# Nanobody design against an ECF sigma-24 subunit

The target is the RNA polymerase sigma-24 subunit, ECF subfamily, from Sphingobacteriaceae.

Target sequence: MHTQMSDAELIELLRQDDQAAMREIFERYWKKLFSVALNRLAVPEQAEECVLDVLISVWERRNNLSLKHTLATYLAVAVKYRAIRILAKEYQKGLQNTVELKAYELYGYDVSSVDEYILEKELMETLETAVKQLPEKCRLIYRMSSEQGMSYKEIAKKLNLSEKTVQAHLTKATKTLRSDLGKQYPTFLISVVITSLHHLS

Starting nanobody, numbered sequentially along the chain: QVKLEESGGGLVQAGGSLRLSCAASGRTSGFAEMGWFRQTPGKERELVAAIGWFNGKTHYADSVKGRFTISRDNAKSTVYLQMNSLKPEDTAVYYCAAETLISGRYYWGPGTQVTVSS

In silico complex, binder last:
Amino acid sequence: MHTQMSDAELIELLRQDDQAAMREIFERYWKKLFSVALNRLAVPEQAEECVLDVLISVWERRNNLSLKHTLATYLAVAVKYRAIRILAKEYQKGLQNTVELKAYELYGYDVSSVDEYILEKELMETLETAVKQLPEKCRLIYRMSSEQGMSYKEIAKKLNLSEKTVQAHLTKATKTLRSDLGKQYPTFLISVVITSLHHLS
Amino acid sequence: QVKLEESGGGLVQAGGSLRLSCAASGRTSGFAEMGWFRQTPGKERELVAAIGWFNGKTHYADSVKGRFTISRDNAKSTVYLQMNSLKPEDTAVYYCAAETLISGRYYWGPGTQVTVSS
Repeated sequence: MHTQMSDAELIELLRQDDQAAMREIFERYWKKLFSVALNRLAVPEQAEECVLDVLISVWERRNNLSLKHTLATYLAVAVKYRAIRILAKEYQKGLQNTVELKAYELYGYDVSSVDEYILEKELMETLETAVKQLPEKCRLIYRMSSEQGMSYKEIAKKLNLSEKTVQAHLTKATKTLRSDLGKQYPTFLISVVITSLHHLS
Repeated sequence: QVKLEESGGGLVQAGGSLRLSCAASGRTSGFAEMGWFRQTPGKERELVAAIGWFNGKTHYADSVKGRFTISRDNAKSTVYLQMNSLKPEDTAVYYCAAETLISGRYYWGPGTQVTVSS
């Protein structure tokens, strides 16, 4: 029974080709990651595929996976980044079918040509550094929203704050992260990775 | 949407061999395990063999160990059951099944008849 194991223990079992550890990781994170993906893609089938691809990639990379932060953070960022790739492809298709938009000018570069592995690693490291520099309350609220998929109402209840106060902290955190990441990354990528739009289920 | 389709069933004399195939179409990326079940009239379906989609690890019912071999071809999204040294007791409808990573989601094929004459 793997349900009592830490994420670190489960990852080690994956390295021993333990398929049950893969199922436990999926069970822990599926619902939250699906919510994160659906929030961005709006199409349930695309969101399901996005999350499955991310979770399957953990299996594929199990021998080379070096986490500098929690598995939850890694998975949430990976889902957001994968959603970026899906949206970029759909936007480029729309551009080919619609003559008036200057997609290249809007985004600053062709995201389809970026090395996905290197970009994911660099973006995750940069994002984590910026998150660690956030004021403590902003950081906590950001992680609860972004990594755990919690709504403003759930965060407010857990921290005994108003929803307006939670929203203010998230707005401040997002603004700070955009400023920090904007020095290195296009606004489009920053928006998808750090922005968590609250969706009513 | 996932669809499973079995083939290779039929009539064979005791001691003979058959090879069942199960082709999966649609989105197979969420599979955790595939396998074969069999059912005789008036009895519940029983596991015959299973193979892990990620690690390729196999499991067999005691009644078929040493005689049946399950294998997979991930490129074709297909699972095979090689059945050797067949006995009249192996007569049943054989069903392909896939269990996904999503708890409680299972896909079943329509089944293929295997009949072993004495």

All structures and binding outcomes here are computed predictions, not measurements.

## Contacts across the CDR loops

Step 1 makes the binder substitutions N55->D in CDR2 and L101->V in CDR3. Their predicted effect on binding is a large reduction relative to the parent, meaning the best design so far. In the parent, N55 hydrogen-bonds to the backbone of target D17 and rests against target Q19 and W59, while binder L101 meets target F26. The variant has no reliable pose, and neither substitution can be blamed alone.

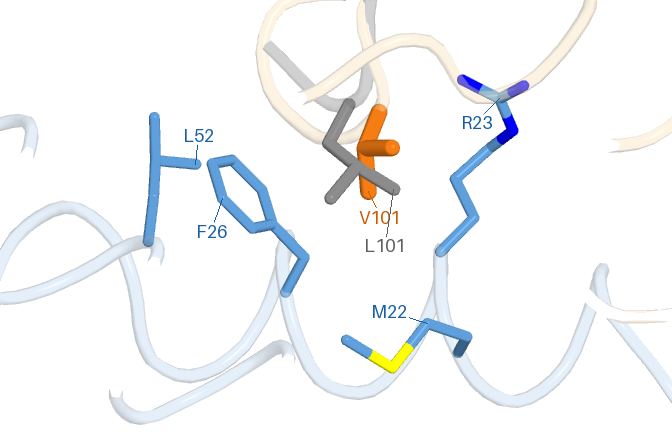
L101->V on the parent's pose, with the old side chain gray, the new one orange, and target M22, R23, F26 and L52 blue. Only one of the repeated predictions is pictured each time, with dashes for its possible hydrogen bonds; the discussion ignores those that don't recur across predictions.

Step 2 pairs R27->H with A32->S in CDR1. The variant's modelled binding falls far short of the parent's. Binder R27 forms a salt bridge with target E49, and the A32 backbone hydrogen-bonds to target Q19, but the variant cannot be placed with confidence. A shorter, mostly neutral histidine may fail to hold the salt bridge, though the serine could also contribute.

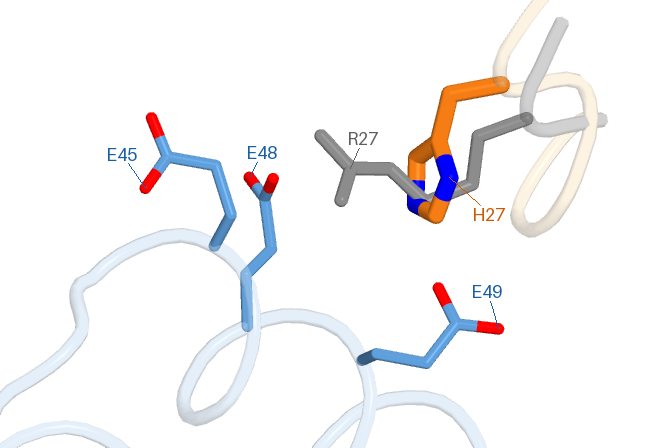
R27->H laid onto the parent's pose, beside target E45, E48 and E49.

## CDR1 and the target's acidic patch

Step 3 tries S29->R, which is flagged as a predicted affinity gain. Serine only grazes target L52 and I56, whereas arginine forms a salt bridge with target D53. Its length and positive charge seem to suit this acidic stretch of helix. Elsewhere, binder N55 gains packing against target D17, and binder R105 loses its salt bridge to target E48. The variant becomes the parent.

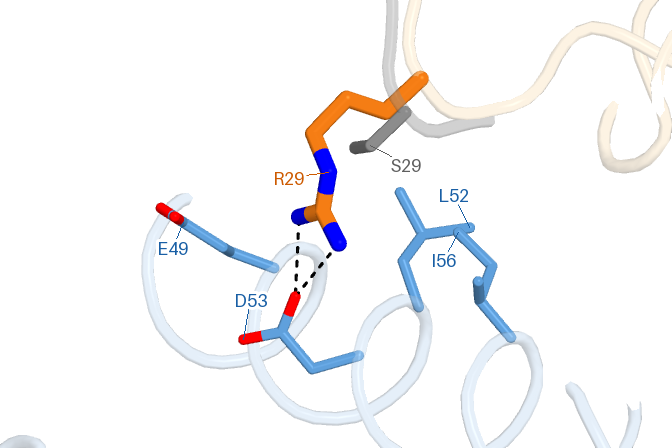
S29->R with target E49, L52, D53 and I56.

Step 4 builds G30->F in CDR1 and W53->M in CDR2 into the parent. The variant is predicted to be the stronger binder, and both substitutions carry forward. Where glycine hardly reaches target L52, the new ring lies against target F26, W30, E48 and L52. Binder position 53 keeps its backbone hydrogen bond to target Q19.

Binder R29 also adds a salt bridge to target E49, and the backbones of binder T100 and S103 gain hydrogen bonds to target R23 and E27, respectively. Covering a largely hydrophobic patch with F30 is a plausible source of the gain, but its effect is not separated from that of M53.

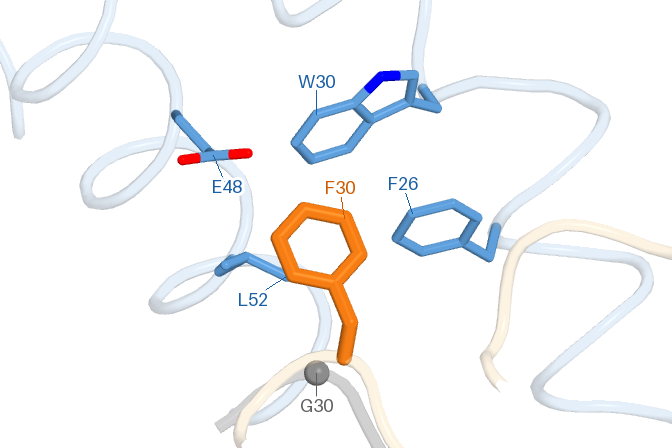
G30->F with target F26, W30, E48 and L52.

In step 5, with R29->L and L101->M, the nanobody is predicted to bind less tightly. Binder R29 pairs with target E49 and D53 and touches target L52, whereas L29 makes no lasting contact and the pose changes. Binder M101 still meets target F26, as leucine does. The lost charge pairing is therefore the likelier cause, although the substitutions are tested only together.

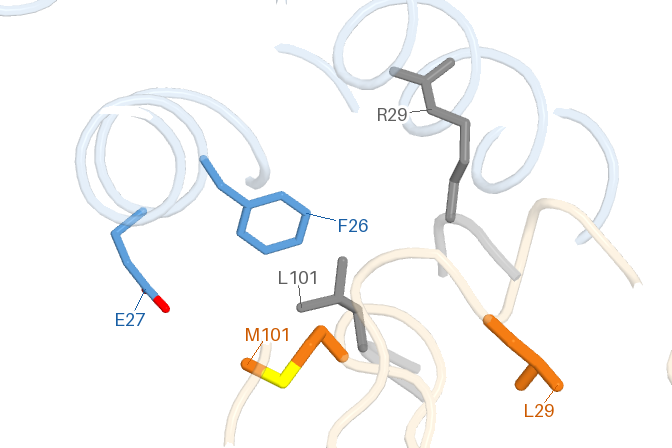
L101->M and R29->L, with the parent laid onto the new pose and target F26 and E27 drawn.

## CDR2 and CDR3 along the target's Q19 to F26 stretch

Step 6 combines F54->R with T100->S. The computed effect on binding, judged against the parent, is a large reduction. Binder F54 sits against target Q19, I56 and W59, and the T100 backbone hydrogen-bonds to target R23. No dependable pose emerges for the variant. A charged side chain probably suits the mostly nonpolar site of F54 poorly, but a cost from the serine cannot be excluded.

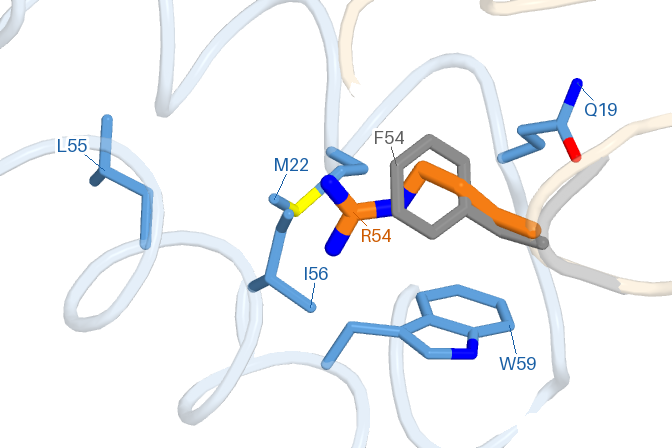
F54->R on the parent's pose, among target Q19, M22, L55, I56 and W59.

In step 7, the G52->H variant underperforms the parent in predicted binding by a wide margin. Binder G52 only brushes target Q19, and with histidine the binder's placement becomes uncertain. The next residues in CDR2 hydrogen-bond to that glutamine through their backbones, so there may be little room for a side chain here.

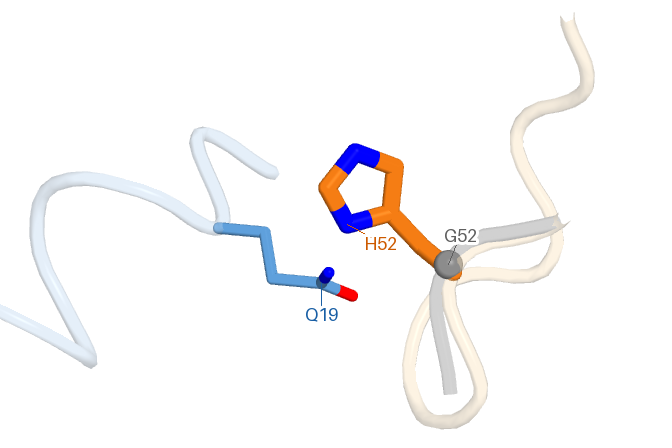
G52->H laid onto the parent's pose, next to target Q19.

Step 8 tries L101->K, which is flagged as a large predicted affinity loss. Leucine rests on the ring of target F26, while the lysine variant finds no convincing pose. Burying a charge beside that ring, close to the positive target R23, is likely to be costly.

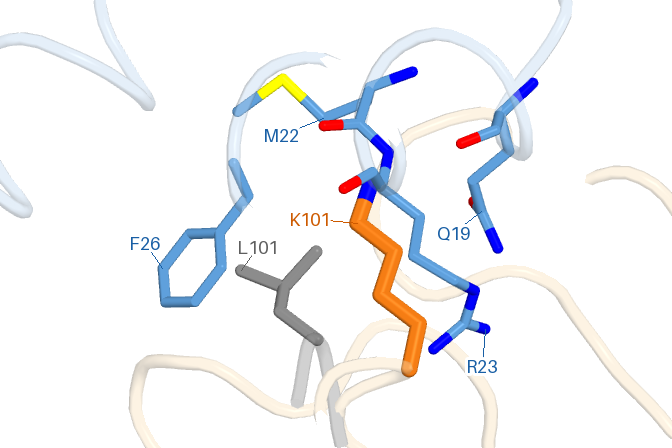
L101->K on the parent's pose, with target Q19, M22, R23 and F26.

Step 9 builds G52->P from the same parent. It is expected to be the far weaker binder. Glycine's light touch on target Q19 again gives way to an unresolved pose. Since histidine and proline both fare badly, the loop may depend on glycine's small size or its backbone freedom.

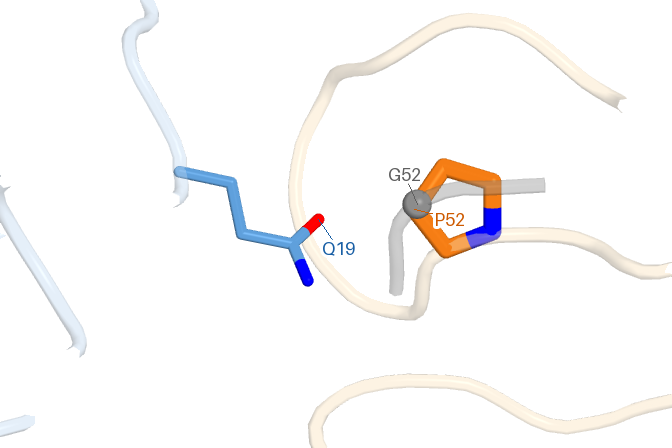
G52->P beside target Q19.

## CDR1 and CDR3 against the target's helices

In step 10, with R29->I, the nanobody is modelled as binding much less tightly. The salt bridges to target E49 and D53 disappear, along with the contact to target L52, and the pose shifts. Isoleucine makes no consistent contact in their place. This substitution comes alone, which strengthens the inference that a hydrophobic side chain cannot stand in for arginine here.

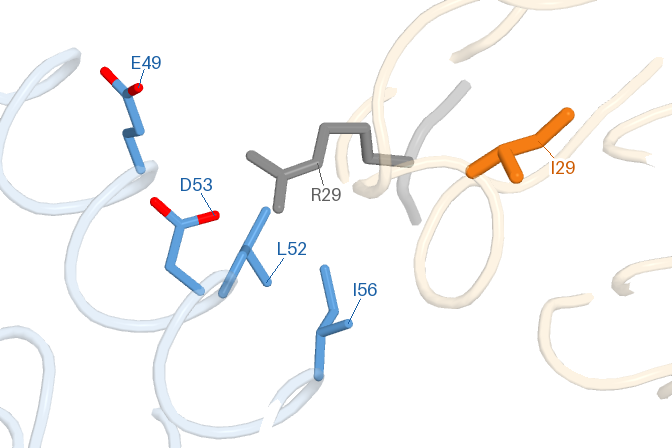
R29->I with target E49, L52, D53 and I56.

Step 11 makes L101->I, and the predicted effect on binding is an improvement. Leucine contacts only target F26, whereas isoleucine lies against target M22, R23 and F26 and forms a backbone hydrogen bond to that arginine. Branching closer to the backbone seems to fit this surface better while keeping the position hydrophobic.

Nearby, binder F54 picks up target M22, and binder I102 regains the contact with target W30 seen in the starting design. Binder F30 loses target F26, and binder S103 loses its hydrogen bond to target E27. This variant is the new parent.

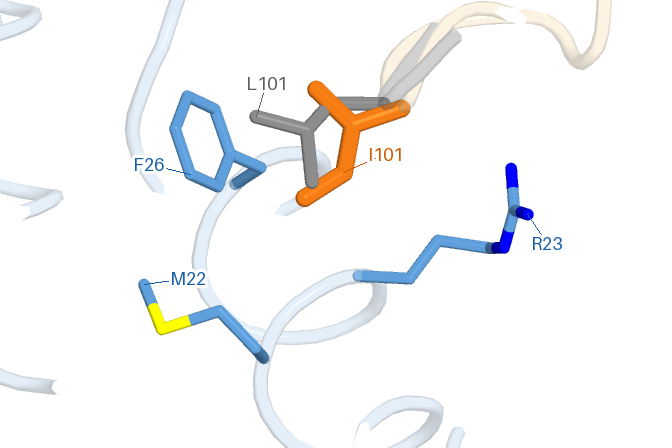
L101->I with target M22, R23 and F26.

In step 12, the F31->I variant underperforms the parent in computed binding. Neither side chain at this CDR1 position stays in contact with the target, yet binder M53 loses its backbone hydrogen bond to target Q19. The effect looks indirect, perhaps because F31 helps to hold the loops in shape.

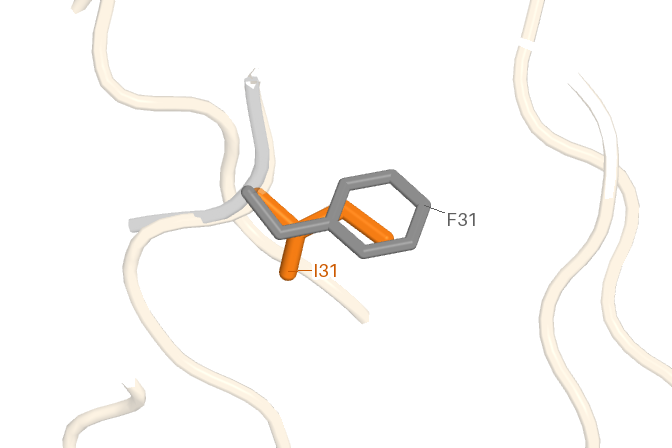
F31->I, with no target residue close enough to be drawn.

Step 13 pairs A32->F in CDR1 with T58->A in CDR2, and is flagged as a predicted affinity gain. Binder position 32 keeps its backbone hydrogen bond to target Q19, and the new ring spreads over target Q19, A20 and R23. Binder position 58 has no stable target contact before or after. The added packing is the more visible explanation, though this step does not isolate it. Both substitutions pass into the parent.

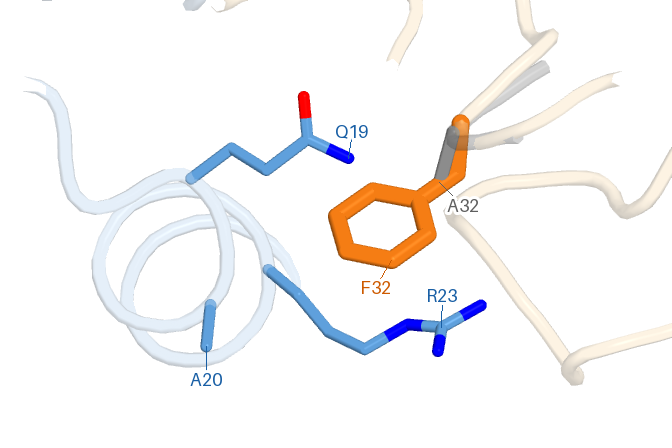
A32->F with target Q19, A20 and R23.

Step 14 builds F31->I into this updated parent. The variant is predicted to be the weaker binder. Position 31 still makes no regular target contact with either side chain, and this time the backbone hydrogen bond from binder I101 to target R23 is lost. A loss in both backgrounds supports a structural role for F31.

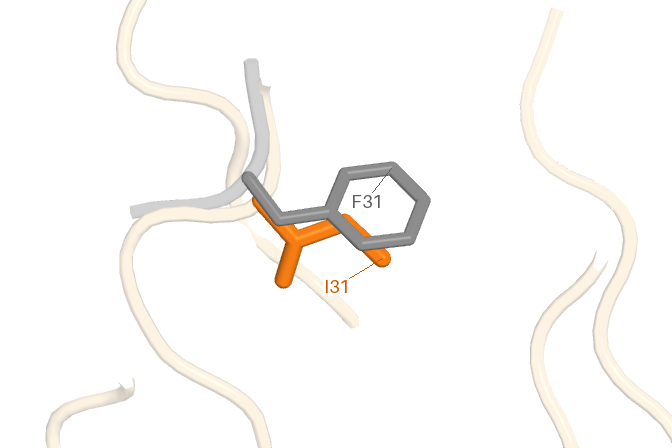
F31->I in the updated parent, with no target residue near enough to show.

In step 15, with R29->Y, the nanobody is expected to bind much less tightly. Tyrosine keeps none of arginine's contacts with target E49, L52 and D53, and the binder adopts another pose. A large side chain that can hydrogen-bond is apparently not enough. Like leucine, isoleucine and the original serine, tyrosine lacks the positive charge to pair with these carboxylates.

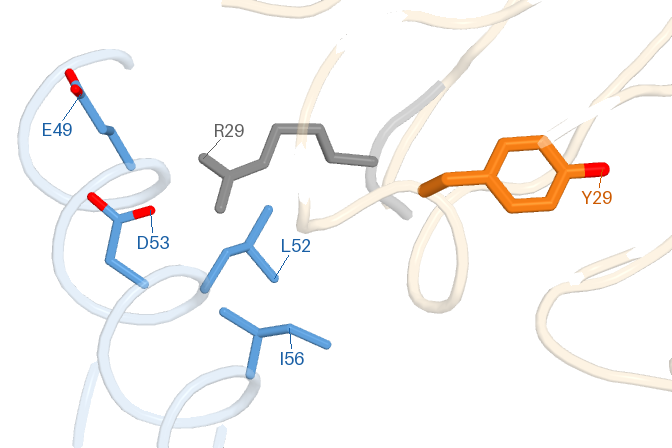
R29->Y with target E49, L52, D53 and I56.

## The residues surrounding target Q19

Step 16 makes F54->P, and the modelled effect on binding is a large reduction. Proline still touches target Q19, M22 and W59, but the backbone hydrogen bond to Q19 is gone, and binder I102 loses target W30. Proline has no backbone NH to donate and also restricts the loop's shape, either of which could explain the missing bond.

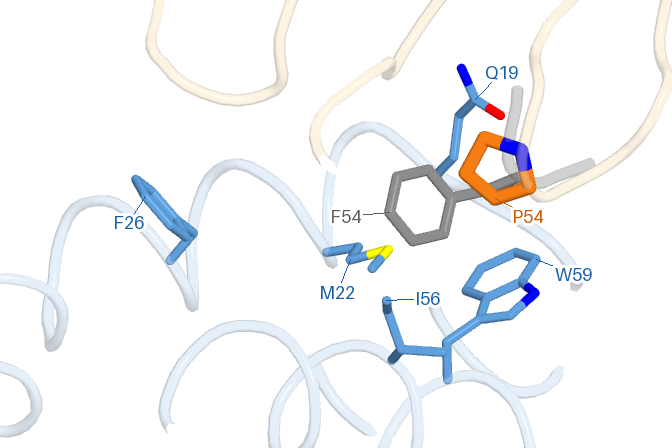
F54->P among target Q19, M22, F26, I56 and W59.

In step 17, the variant carrying F32->V and M53->I falls far behind the parent in predicted binding. Both positions keep their backbone hydrogen bonds to target Q19. Valine still meets target Q19 and R23 but no longer reaches A20, and binder T100 and I101 lose their backbone hydrogen bonds to target R23. The ring may help to position that arginine, although M53->I could share responsibility.

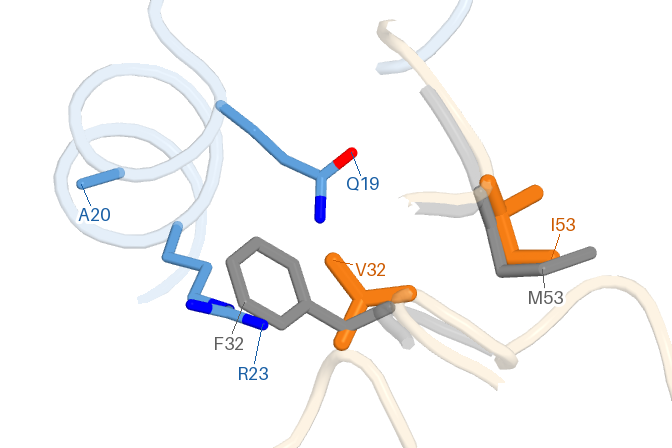
F32->V and M53->I with target Q19, A20 and R23.

Step 18 tries F32->N, which is flagged as a predicted affinity loss. Asparagine retains the backbone hydrogen bond to target Q19 and adds one through its side chain, but gives up the ring's packing on target Q19, A20 and R23. Covering this surface appears to be worth more than the extra polar contact.

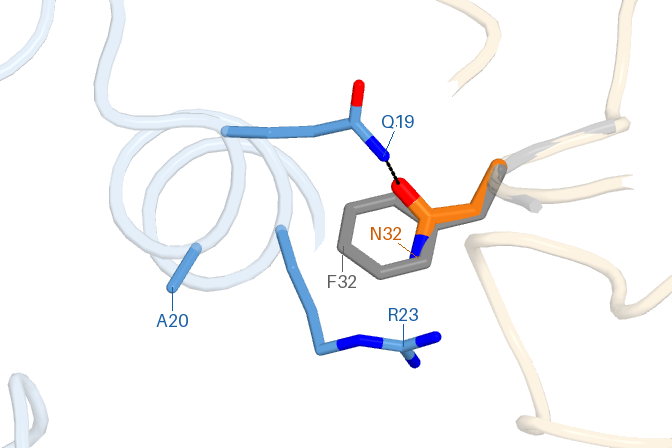
F32->N with target Q19, A20 and R23.

## The interface as a whole

The best design is the variant from step 13, carrying S29->R, G30->F, A32->F, W53->M, T58->A and L101->I. It is predicted to bind far better than the starting nanobody, and its interface is modelled with confidence.

Final sequence: QVKLEESGGGLVQAGGSLRLSCAASGRTRFFFEMGWFRQTPGKERELVAAIGMFNGKAHYADSVKGRFTISRDNAKSTVYLQMNSLKPEDTAVYYCAAETIISGRYYWGPGTQVTVSS

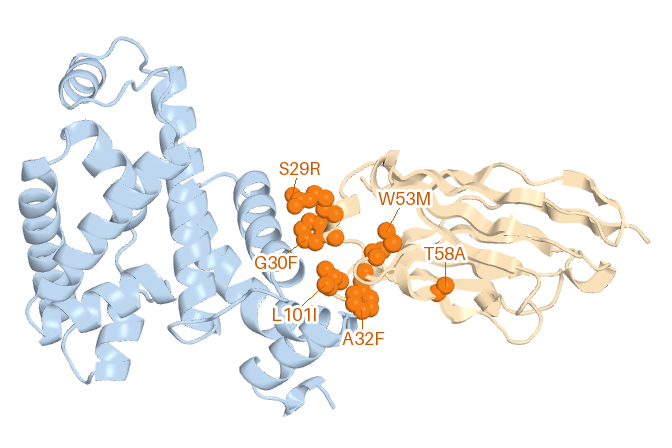
The final complex, with the target pale blue, the binder pale orange and the side chains that differ from the start as orange spheres.

The predictions favor a long, positive side chain at binder position 29, where arginine pairs with target E49 and D53. Binder R27 and E99 add salt bridges to target E48 and R23, respectively. Alongside these charges, the favored design uses hydrophobic packing: binder F30 on target W30 and L52, F32 across target Q19, A20 and R23, and F54 on target M22 and W59. In CDR3, isoleucine is preferred to leucine at position 101 and joins I102 on target F26.

The predictions also favor preserving the backbone hydrogen bonds from binder positions 32 and 53 to 55 to target Q19, and from positions 100 and 101 to target R23. Binder F31 and G52 are worth keeping despite having little direct contact, probably because they support loop shape. The substitutions to avoid, on these predictions, are uncharged residues at binder position 29, lysine at 101, proline at 54, histidine or proline at 52, isoleucine at 31 and asparagine in place of the ring at 32. Arginine at 54 and valine at 32 are also suspect, though each is seen only alongside another substitution.